# Side-chain replacements in a minibinder against RimM

The target was the bacterial ribosome maturation factor RimM.

Target sequence: MNRQHQTLYAIGKVSKAFGVRGEVVVRPMTESSARFKKLKDAYLGREERDVHKLNVEYARVDPKGVRLKFAETQNRTEAESLVGSLIFVDEQHRVKPKKGSHFIHDVVGLSVVDEKGNTVGTVKDVLRLPAQDVYVIDKNGREWMLPAVKEFVTSIDVATKTMRVRVIEGLMEP

Starting binder sequence: MTYEEYLNDFAKFLKKAEKEGLDSEESYEELFEGMNELFKMYKEEGKSDPKEFAKELKEAMEKQ

Predicted complex (target, then binder):
């Protein structure tokens, strides 16, 4: 039985207003910035449970970043009210399979633990590839790569500095 | 396989995944195993920087 239950995924953060027509500059939280061009709406807010839906009029995606124009923002002052908001999408607007990433600065340094509570390393870096972000995990001077997919990364909690992962037996220890 | 052969083969896999997505348990395993095997081979070539590794892989993807 399914009640309307939105699981929202952050794909970017509004960093500043742009121009005088209500555009915003977005810092992407996903390597697949091209998906912003297909976005028809998104949820904006400081956290997933406190968001409001806005309609995307257009998006401009280039190597330096993403600019969005929401239909609901008509001028710079209104766009400025969105600065600091995270941009969330529901499951059907995500790139499958479960591409998602956190800000690089949020995840570098996290302790990586498996489902049994064993420490399997520390996040040393994040590699941004077109198809998939990849976490570089260091364990005792040995580096290994963990694709940033929900099949492997079950949770990220920056407040407790913990990344929880599903262990693939024999494959998590290089 | 040589490093370059593996690099190109894995880049084809990633390019296909970019276009079509990953939708099976086997493709997640291929992503994980392929990435780590390629990085291991990269280090055997005397290289060590994960960011340069990612750059090489990205460039190989663009050639597909």
């Amino acid at each position: 039985m399914n009640r309307q239950h939105q699981t929202l995924y952050a794909i970017g953060k509004v960093s500043k207003a742009f121009g005088v027509r209500g555009e915003v500059v977005v810092r992407p939280m996903t390597e697949s910035s091209a998906r912003f061009k297909k976005l028809k709406d998104a949820y904006l807010g400081r956290e997933e449970r406190d968001v409001h839906k806005l309609n995307v009029e257009y998006a401009r995606v280039d190597p330096k970043g993403v600019r969005l124009k929401f239909a609901e923002t008509q001028n710079r002052t209104e766009a400025e009210s969105l600065v600091g908001s995270l941009i969330f999408v529901d499951e059907q607007h995500r790139v499958k399979p479960k591409k998602g990433s956190h800000f690089i600065h949020d995840v570098v340094g996290l302790s990586v633990v498996d489902e049994k509570g064993n420490t399997v390393g520390t996040v040393k870096d994040v590699l941004r590839l077109p198809a998939q972000d990849v976490y570089v995990i260091d364990k005792n001077g040995r580096e290994w790569m963990l694709p940033a997919v929900k099949e492997f990364v079950t949770s990220i909690d920056v407040a407790t500095k913990t990344m929880r992962v599903r262990v693939i037996e024999g494959l998590m220890e290089p | 396989m040589t490093y370059e052969e593996y690099l190109n083969d894995f880049a084809k896999f990633l390019k296909k995944a970019e276009k079509e997505g990953l939708d099976s348990e086997e493709s997640y395993e291929e992503l994980f195993e392929g990435m780590n095997e390629l990085f291991k081979m990269y280090k055997e070539e005397g290289k060590s920087d994960p960011k340069e590794f990612a750059k090489e892989l990205k460039e190989a993807m663009e050639k597909q």

Every structure and outcome here is a computed prediction, not a laboratory measurement.

## 1. Candidate L14→N/L22→V/F39→L

In the starting binder, L14 grazed target A131, L22 had no stable contact, and F39 rested on target M145. Predicted affinity after the replacements was reduced. L39 still reached target M145 and new contacts appeared elsewhere, so the contacts did not explain the decline.

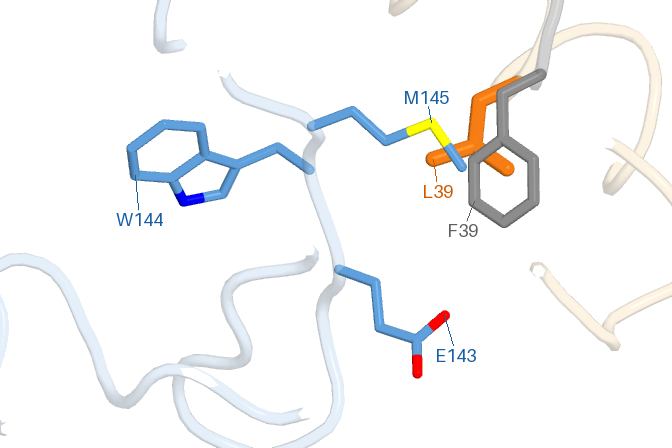
Binder F39→L near target E143, W144 and M145, with the old side chain gray, the new one orange and target residues blue. These views use one predicted model apiece and draw its polar contacts as dashes; some don't hold up in repeat predictions, and the text doesn't count them.

## 2. Candidate L22→F/Y28→R/F32→V/F39→Y

Binder Y28 lay against target V149, E151 and F152, and F32 against target W144, L146, F152, I168 and L171. L22 and F39 were as described above. Predicted binding held roughly steady, and the starting design was retained. R28 added a salt bridge to target E151 and Y39 a hydrogen bond to target E143, perhaps offsetting the smaller footprint of V32.

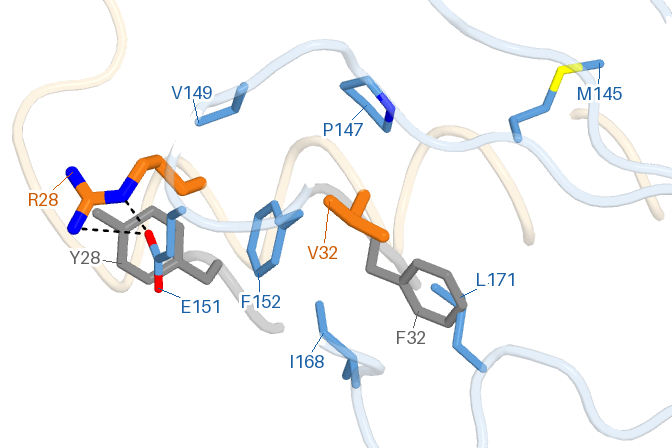
Binder F32→V and Y28→R near target P147, E151 and F152.

## 3. Candidate L14→Q/L31→R/F32→L

Binder L31 sat on target P147, while L14 and F32 held their starting contacts. This combination was predicted to worsen binding sharply, leaving no reliable binding arrangement. Arginine may have been ill suited to the nonpolar proline ring, although its effect was not isolated.

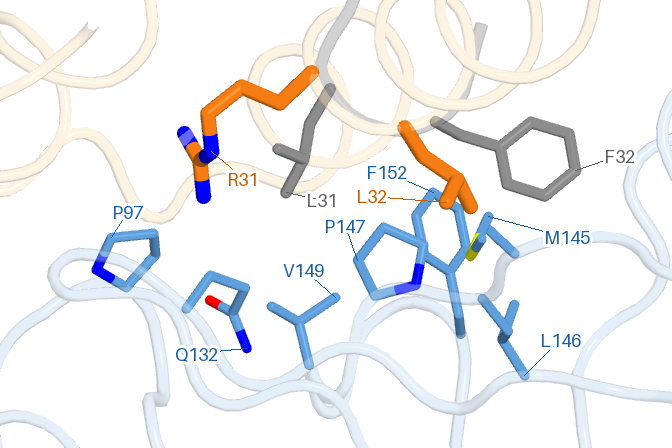
Binder F32→L and L31→R, overlaid on the earlier pose near target P147 and F152.

## 4. Candidate F39→L/L57→F/M61→Q

Binder F39 contacted target M145, L57 brushed target L129, and M61 covered target P130. The replacements probably left the binder holding far less tightly, as modelling could not place it with confidence. Extra bulk at 57 or polarity at 61 may have added to any cost of L39.

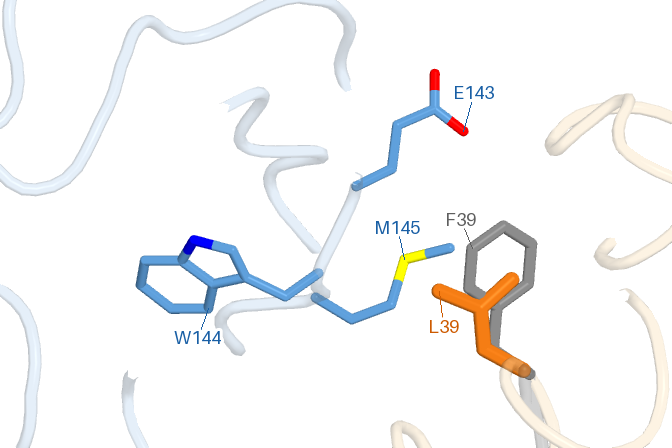
Binder F39→L, overlaid on the earlier pose near target M145.

## 5. Candidate L14→A/S24→T/Y28→D/F32→L

Binder L14 and S24 contributed little directly, whereas Y28 and F32 flanked target F152. The predicted outcome was a steep decline, with no dependable pose. Aspartate at 28 would have put a negative charge beside target E151, a plausible source of repulsion.

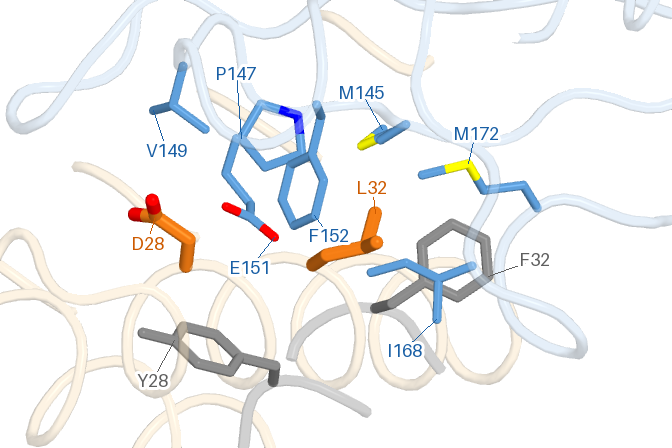
Binder F32→L and Y28→D near target E151, F152 and I168.

## 6. Candidate L22→R/N36→S/M61→A

Binder N36 hydrogen-bonded to the backbone of target M145, M61 met target P130, and L22 lacked a partner. Predicted affinity was greatly reduced, and the binder's placement became uncertain. Serine may have been too short for the backbone bond, and alanine too small to cover the proline.

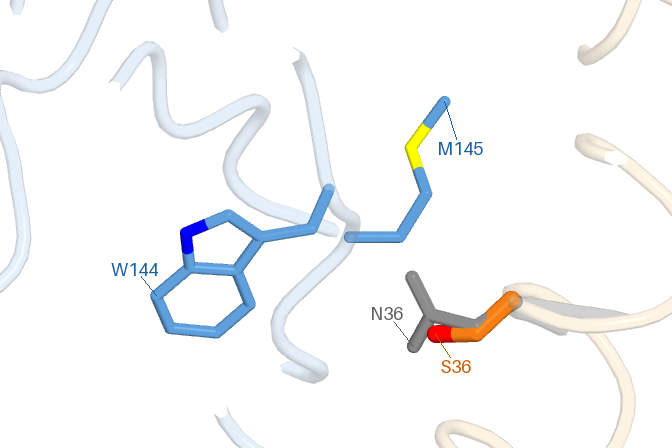
Binder N36→S, overlaid on the earlier pose near target W144 and M145.

## 7. Candidate Y28→D/N36→M

Binder Y28 adjoined target E151, and N36 bonded to the target M145 backbone. Predicted binding deteriorated severely versus the best design so far, and no convincing complex emerged. Methionine lacks the amide that made this bond, and D28 again risked repulsion. Either could have been responsible.

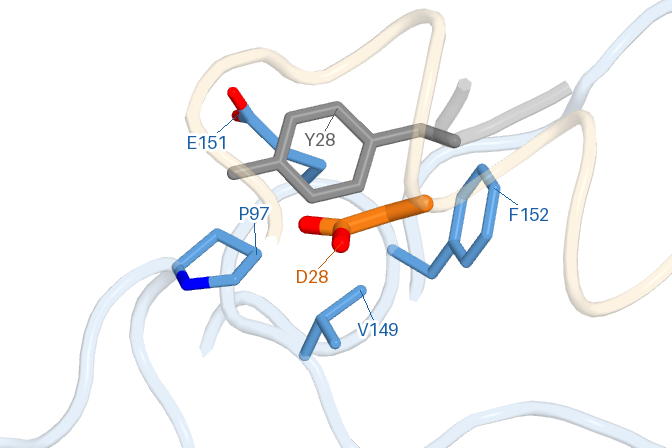
Binder Y28→D, overlaid on the earlier pose near target V149, E151 and F152.

## 8. Candidate K51→R/K58→I

On the binder's third helix, K51 formed a salt bridge with target D125 and K58 leaned on target P130. This pair was predicted to improve binding, and both replacements were carried forward. R51 preserved the bridge, while I58 contacted both target L129 and P130. A branched hydrocarbon likely suited that nonpolar surface better than lysine.

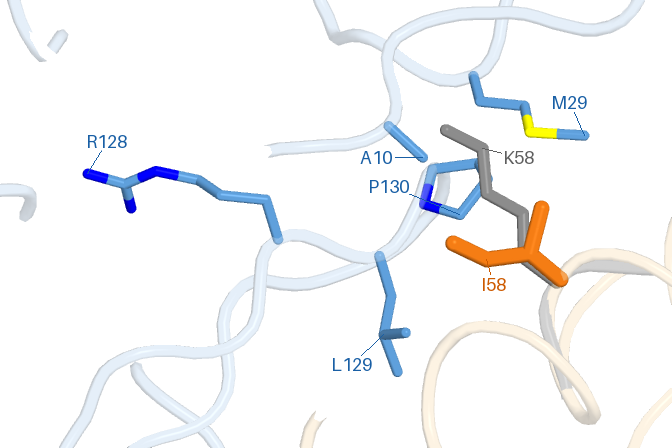
Binder K58→I near target L129 and P130, with the old binder overlaid on the new pose.

## 9. Candidate E18→Y/F32→I/D49→E/E59→W

Binder E18 lay on target P130 and A131, and F32 filled the nonpolar patch around target F152. D49 had no partner, and E59 skimmed target K13. The candidate was expected to bind far less tightly. The pose shifted and I32 lost target W144 and L146, but V32 had been tolerated with the same contacts, so the cause remained unclear.

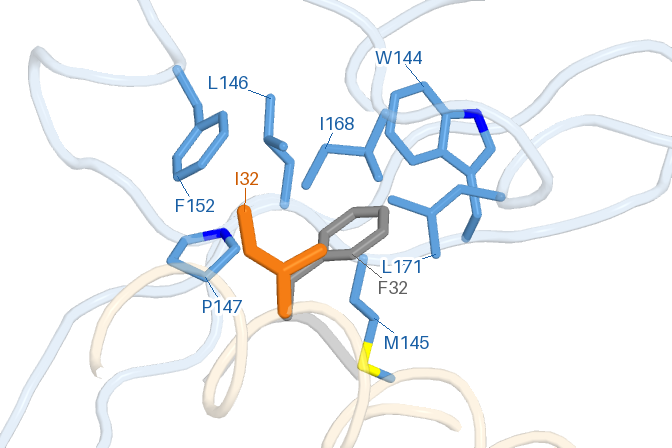
Binder F32→I near target W144, L146 and F152.

## 10. Candidate K43→R/R51→I/A54→F

Binder K43 bonded to the target E143 backbone, R51 paired with target D125, and A54 sat against target L127. The computed outcome was a large decline, with no trustworthy pose. Isoleucine could not keep the salt bridge, and phenylalanine may have crowded a space fitted to alanine.

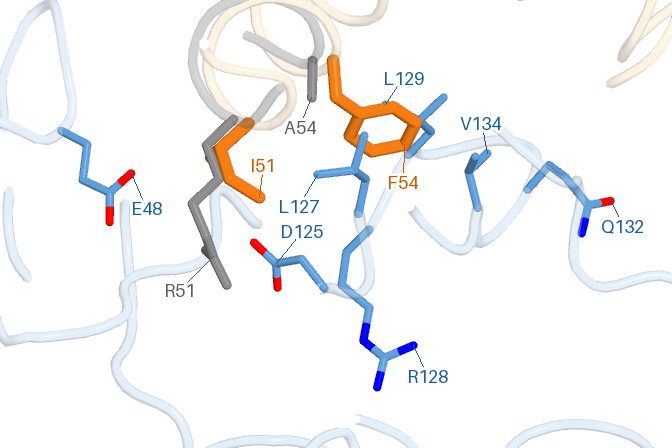
Binder R51→I and A54→F, overlaid on the earlier pose near target D125 and L127.

## 11. Candidate Y28→D/D49→S/K55→R

Binder Y28 contacted target V149 and F152 and now hydrogen-bonded to target E151. D49 and K55 had no lasting contacts. Predicted affinity was much reduced. The binder shifted, and D28 lost target V149 and lay close to the like-charged E151. Since the other new residues stayed unengaged, repulsion was the likeliest explanation.

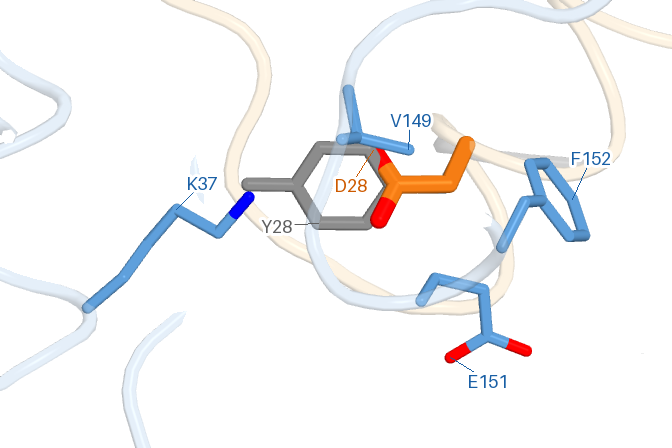
Binder Y28→D near target E151 and F152, with the old binder overlaid on the new pose.

## 12. Candidate L14→Y/F32→Y

Binder L14 lightly touched target A131, and F32 occupied the patch around target F152. Modelled binding weakened versus the best design so far. Both tyrosines hydrogen-bonded to target Q132, but the pose moved and Y32 left target F152, I168 and L171. The new bonds apparently did not repay the lost nonpolar packing.

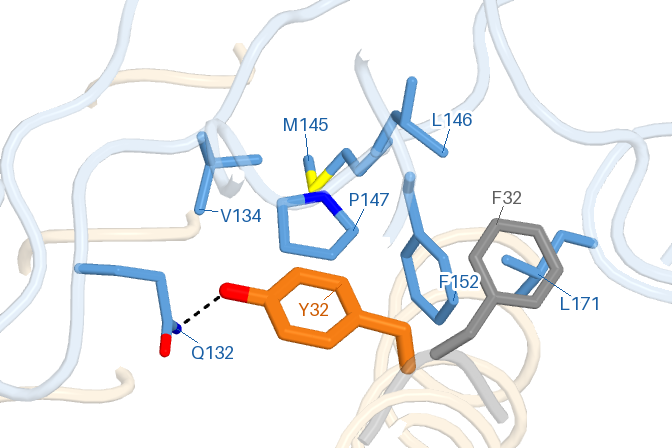
Binder F32→Y near target Q132, P147 and F152.

## 13. Candidate D23→Y/F32→A/E33→L

Binder D23 had no stable contact, F32 spanned the nonpolar patch, and E33 just reached target L171. This set was predicted to improve binding and was carried forward. A32 kept only target P147 and F152, while L33 covered target I168, G170 and L171, and Y23 remained unengaged. Leucine probably took over part of the ring's role, though no replacement was tried alone.

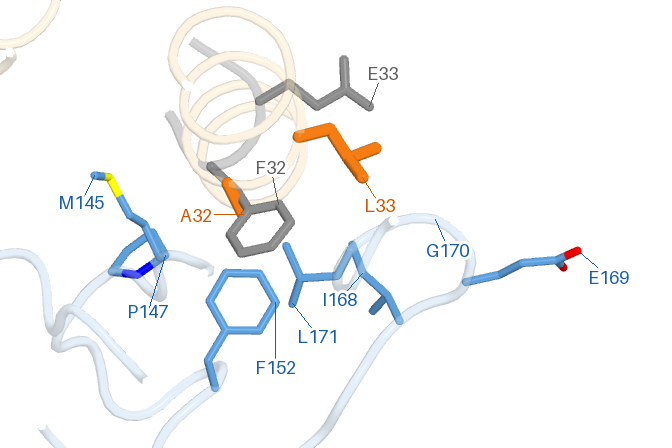
Binder F32→A and E33→L near target F152, I168 and L171.

## 14. Candidate Y28→N/E29→R/F53→L/E62→A

Binder Y28 rested on target V149, E151 and F152, E29 on target I168, and F53 on target M145. E62 had no partner. The candidate was expected to bind more tightly and became the best design so far. N28 hydrogen-bonded to target E151 and kept F152, R29 retained target I168, and L53 loosened its contact. A neutral amide plausibly suited E151 where aspartate had not, but the contacts did not clearly account for the gain.

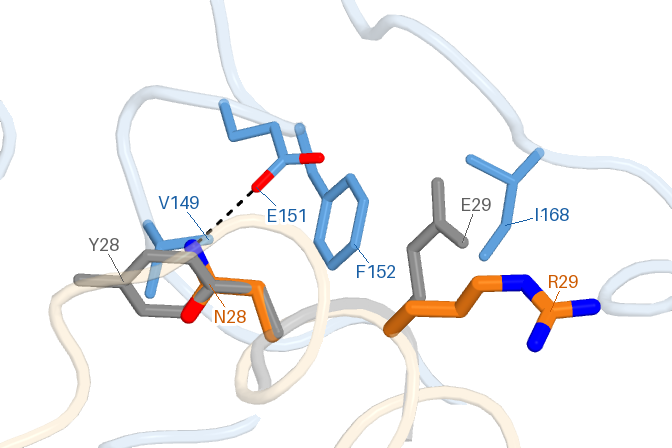
Binder Y28→N and E29→R near target E151, F152 and I168.

## 15. Candidate E18→V/M61→E/K63→R

Binder E18 touched target A131, M61 lay on target P130, and K63 was unengaged. The predicted outcome was a sharp decline, with no reliable placement. As with glutamine and alanine earlier, replacing M61 may have removed useful nonpolar cover from the proline.

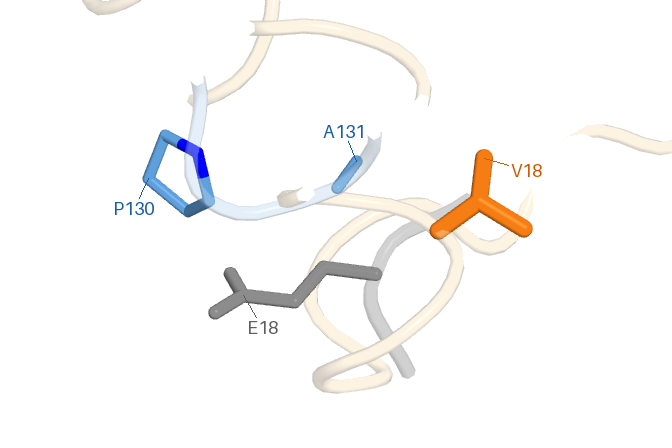
Binder E18→V, overlaid on the earlier pose near target P130 and A131.

## 16. Candidate R29→K/N36→E/A54→D

Binder R29 contacted target I168, N36 the target M145 backbone, and A54 target L127. Predicted affinity fell steeply, and the pose became uncertain. Glutamate cannot donate a hydrogen bond as asparagine can, and D54 would have pressed a charge against leucine.

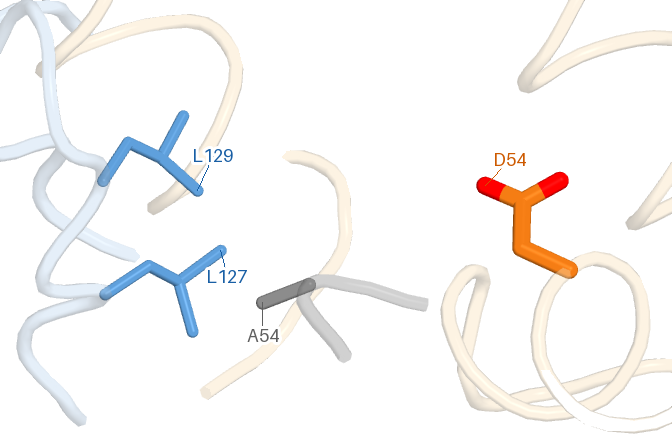
Binder A54→D, overlaid on the earlier pose near target L127 and L129.

## 17. Candidate E25→Q/M35→D/N36→D/K43→D

Binder E25 sat beside target E151, M35 on target L129 and M145, N36 at the M145 backbone, and K43 marginally on target E143. Predicted binding deteriorated greatly, leaving no credible complex. Burying carboxylates at 35 and 36 probably outweighed any relief of repulsion at 25.

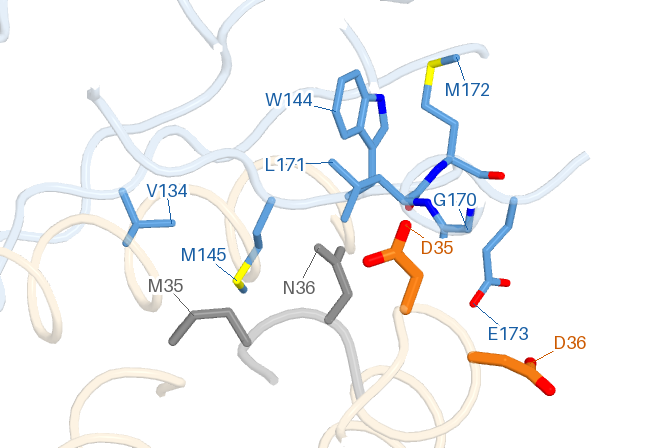
Binder M35→D and N36→D, overlaid on the earlier pose near target V134 and M145.

## 18. Candidate E18→L/N28→Q/L31→F/A32→H

Binder E18 met target A131, N28 target E151 and F152, L31 target Q132 and P147, and A32 target P147, F152 and L171. This combination was predicted to worsen binding greatly. Contacts multiplied, including a bond from H32 to the target M145 backbone, but Q28 bonded to target Q132 instead of E151. Crowding was possible, though the contacts alone did not explain the result.

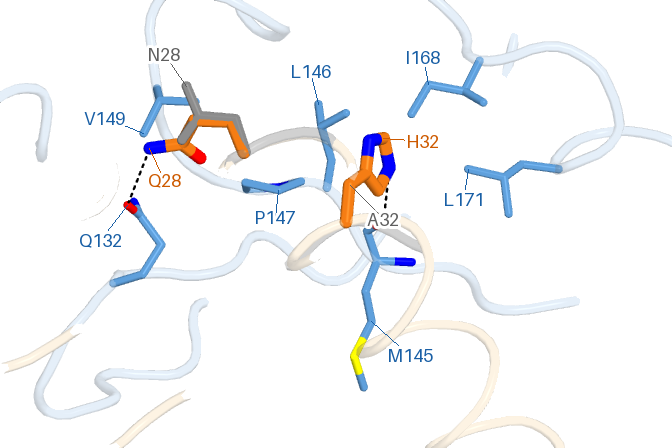
Binder A32→H and N28→Q near target Q132, M145 and P147, with the old binder overlaid on the new pose.

## Final design and target preferences

Candidate 14 was best overall, with a confidently modelled interface and far better predicted binding than the start. It carried D23→Y/Y28→N/E29→R/F32→A/E33→L/K51→R/F53→L/K58→I/E62→A.

Final binder sequence: MTYEEYLNDFAKFLKKAEKEGLYSEESNRELALGMNELFKMYKEEGKSDPRELAKELIEAMAKQ

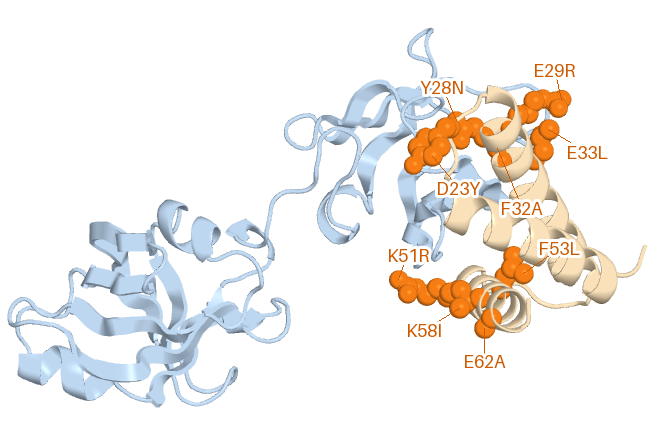
The final complex, with the target pale blue, the binder pale orange and side chains differing from the start as orange spheres.

Because replacements came in groups, these preferences are inferences. The predictions favored nonpolar cover along the binder's second helix: L31 on target P147, a small A32 paired with L33 across target F152 and L171, and M35 and an aromatic residue at 39 on target M145. On the third helix, they favored a small residue at 54 against target L127, and I58 and M61 over target L129 and P130.

The favored polar anchors were binder N36 at the target M145 backbone, a positive residue at 51 opposite target D125, and a hydrogen-bond donor such as asparagine at 28 beside target E151. The predictions argued against aspartate at 28, charges at 31, 35, 54 or 61, and any tested replacement of N36. Additional contacts did not by themselves improve predicted binding.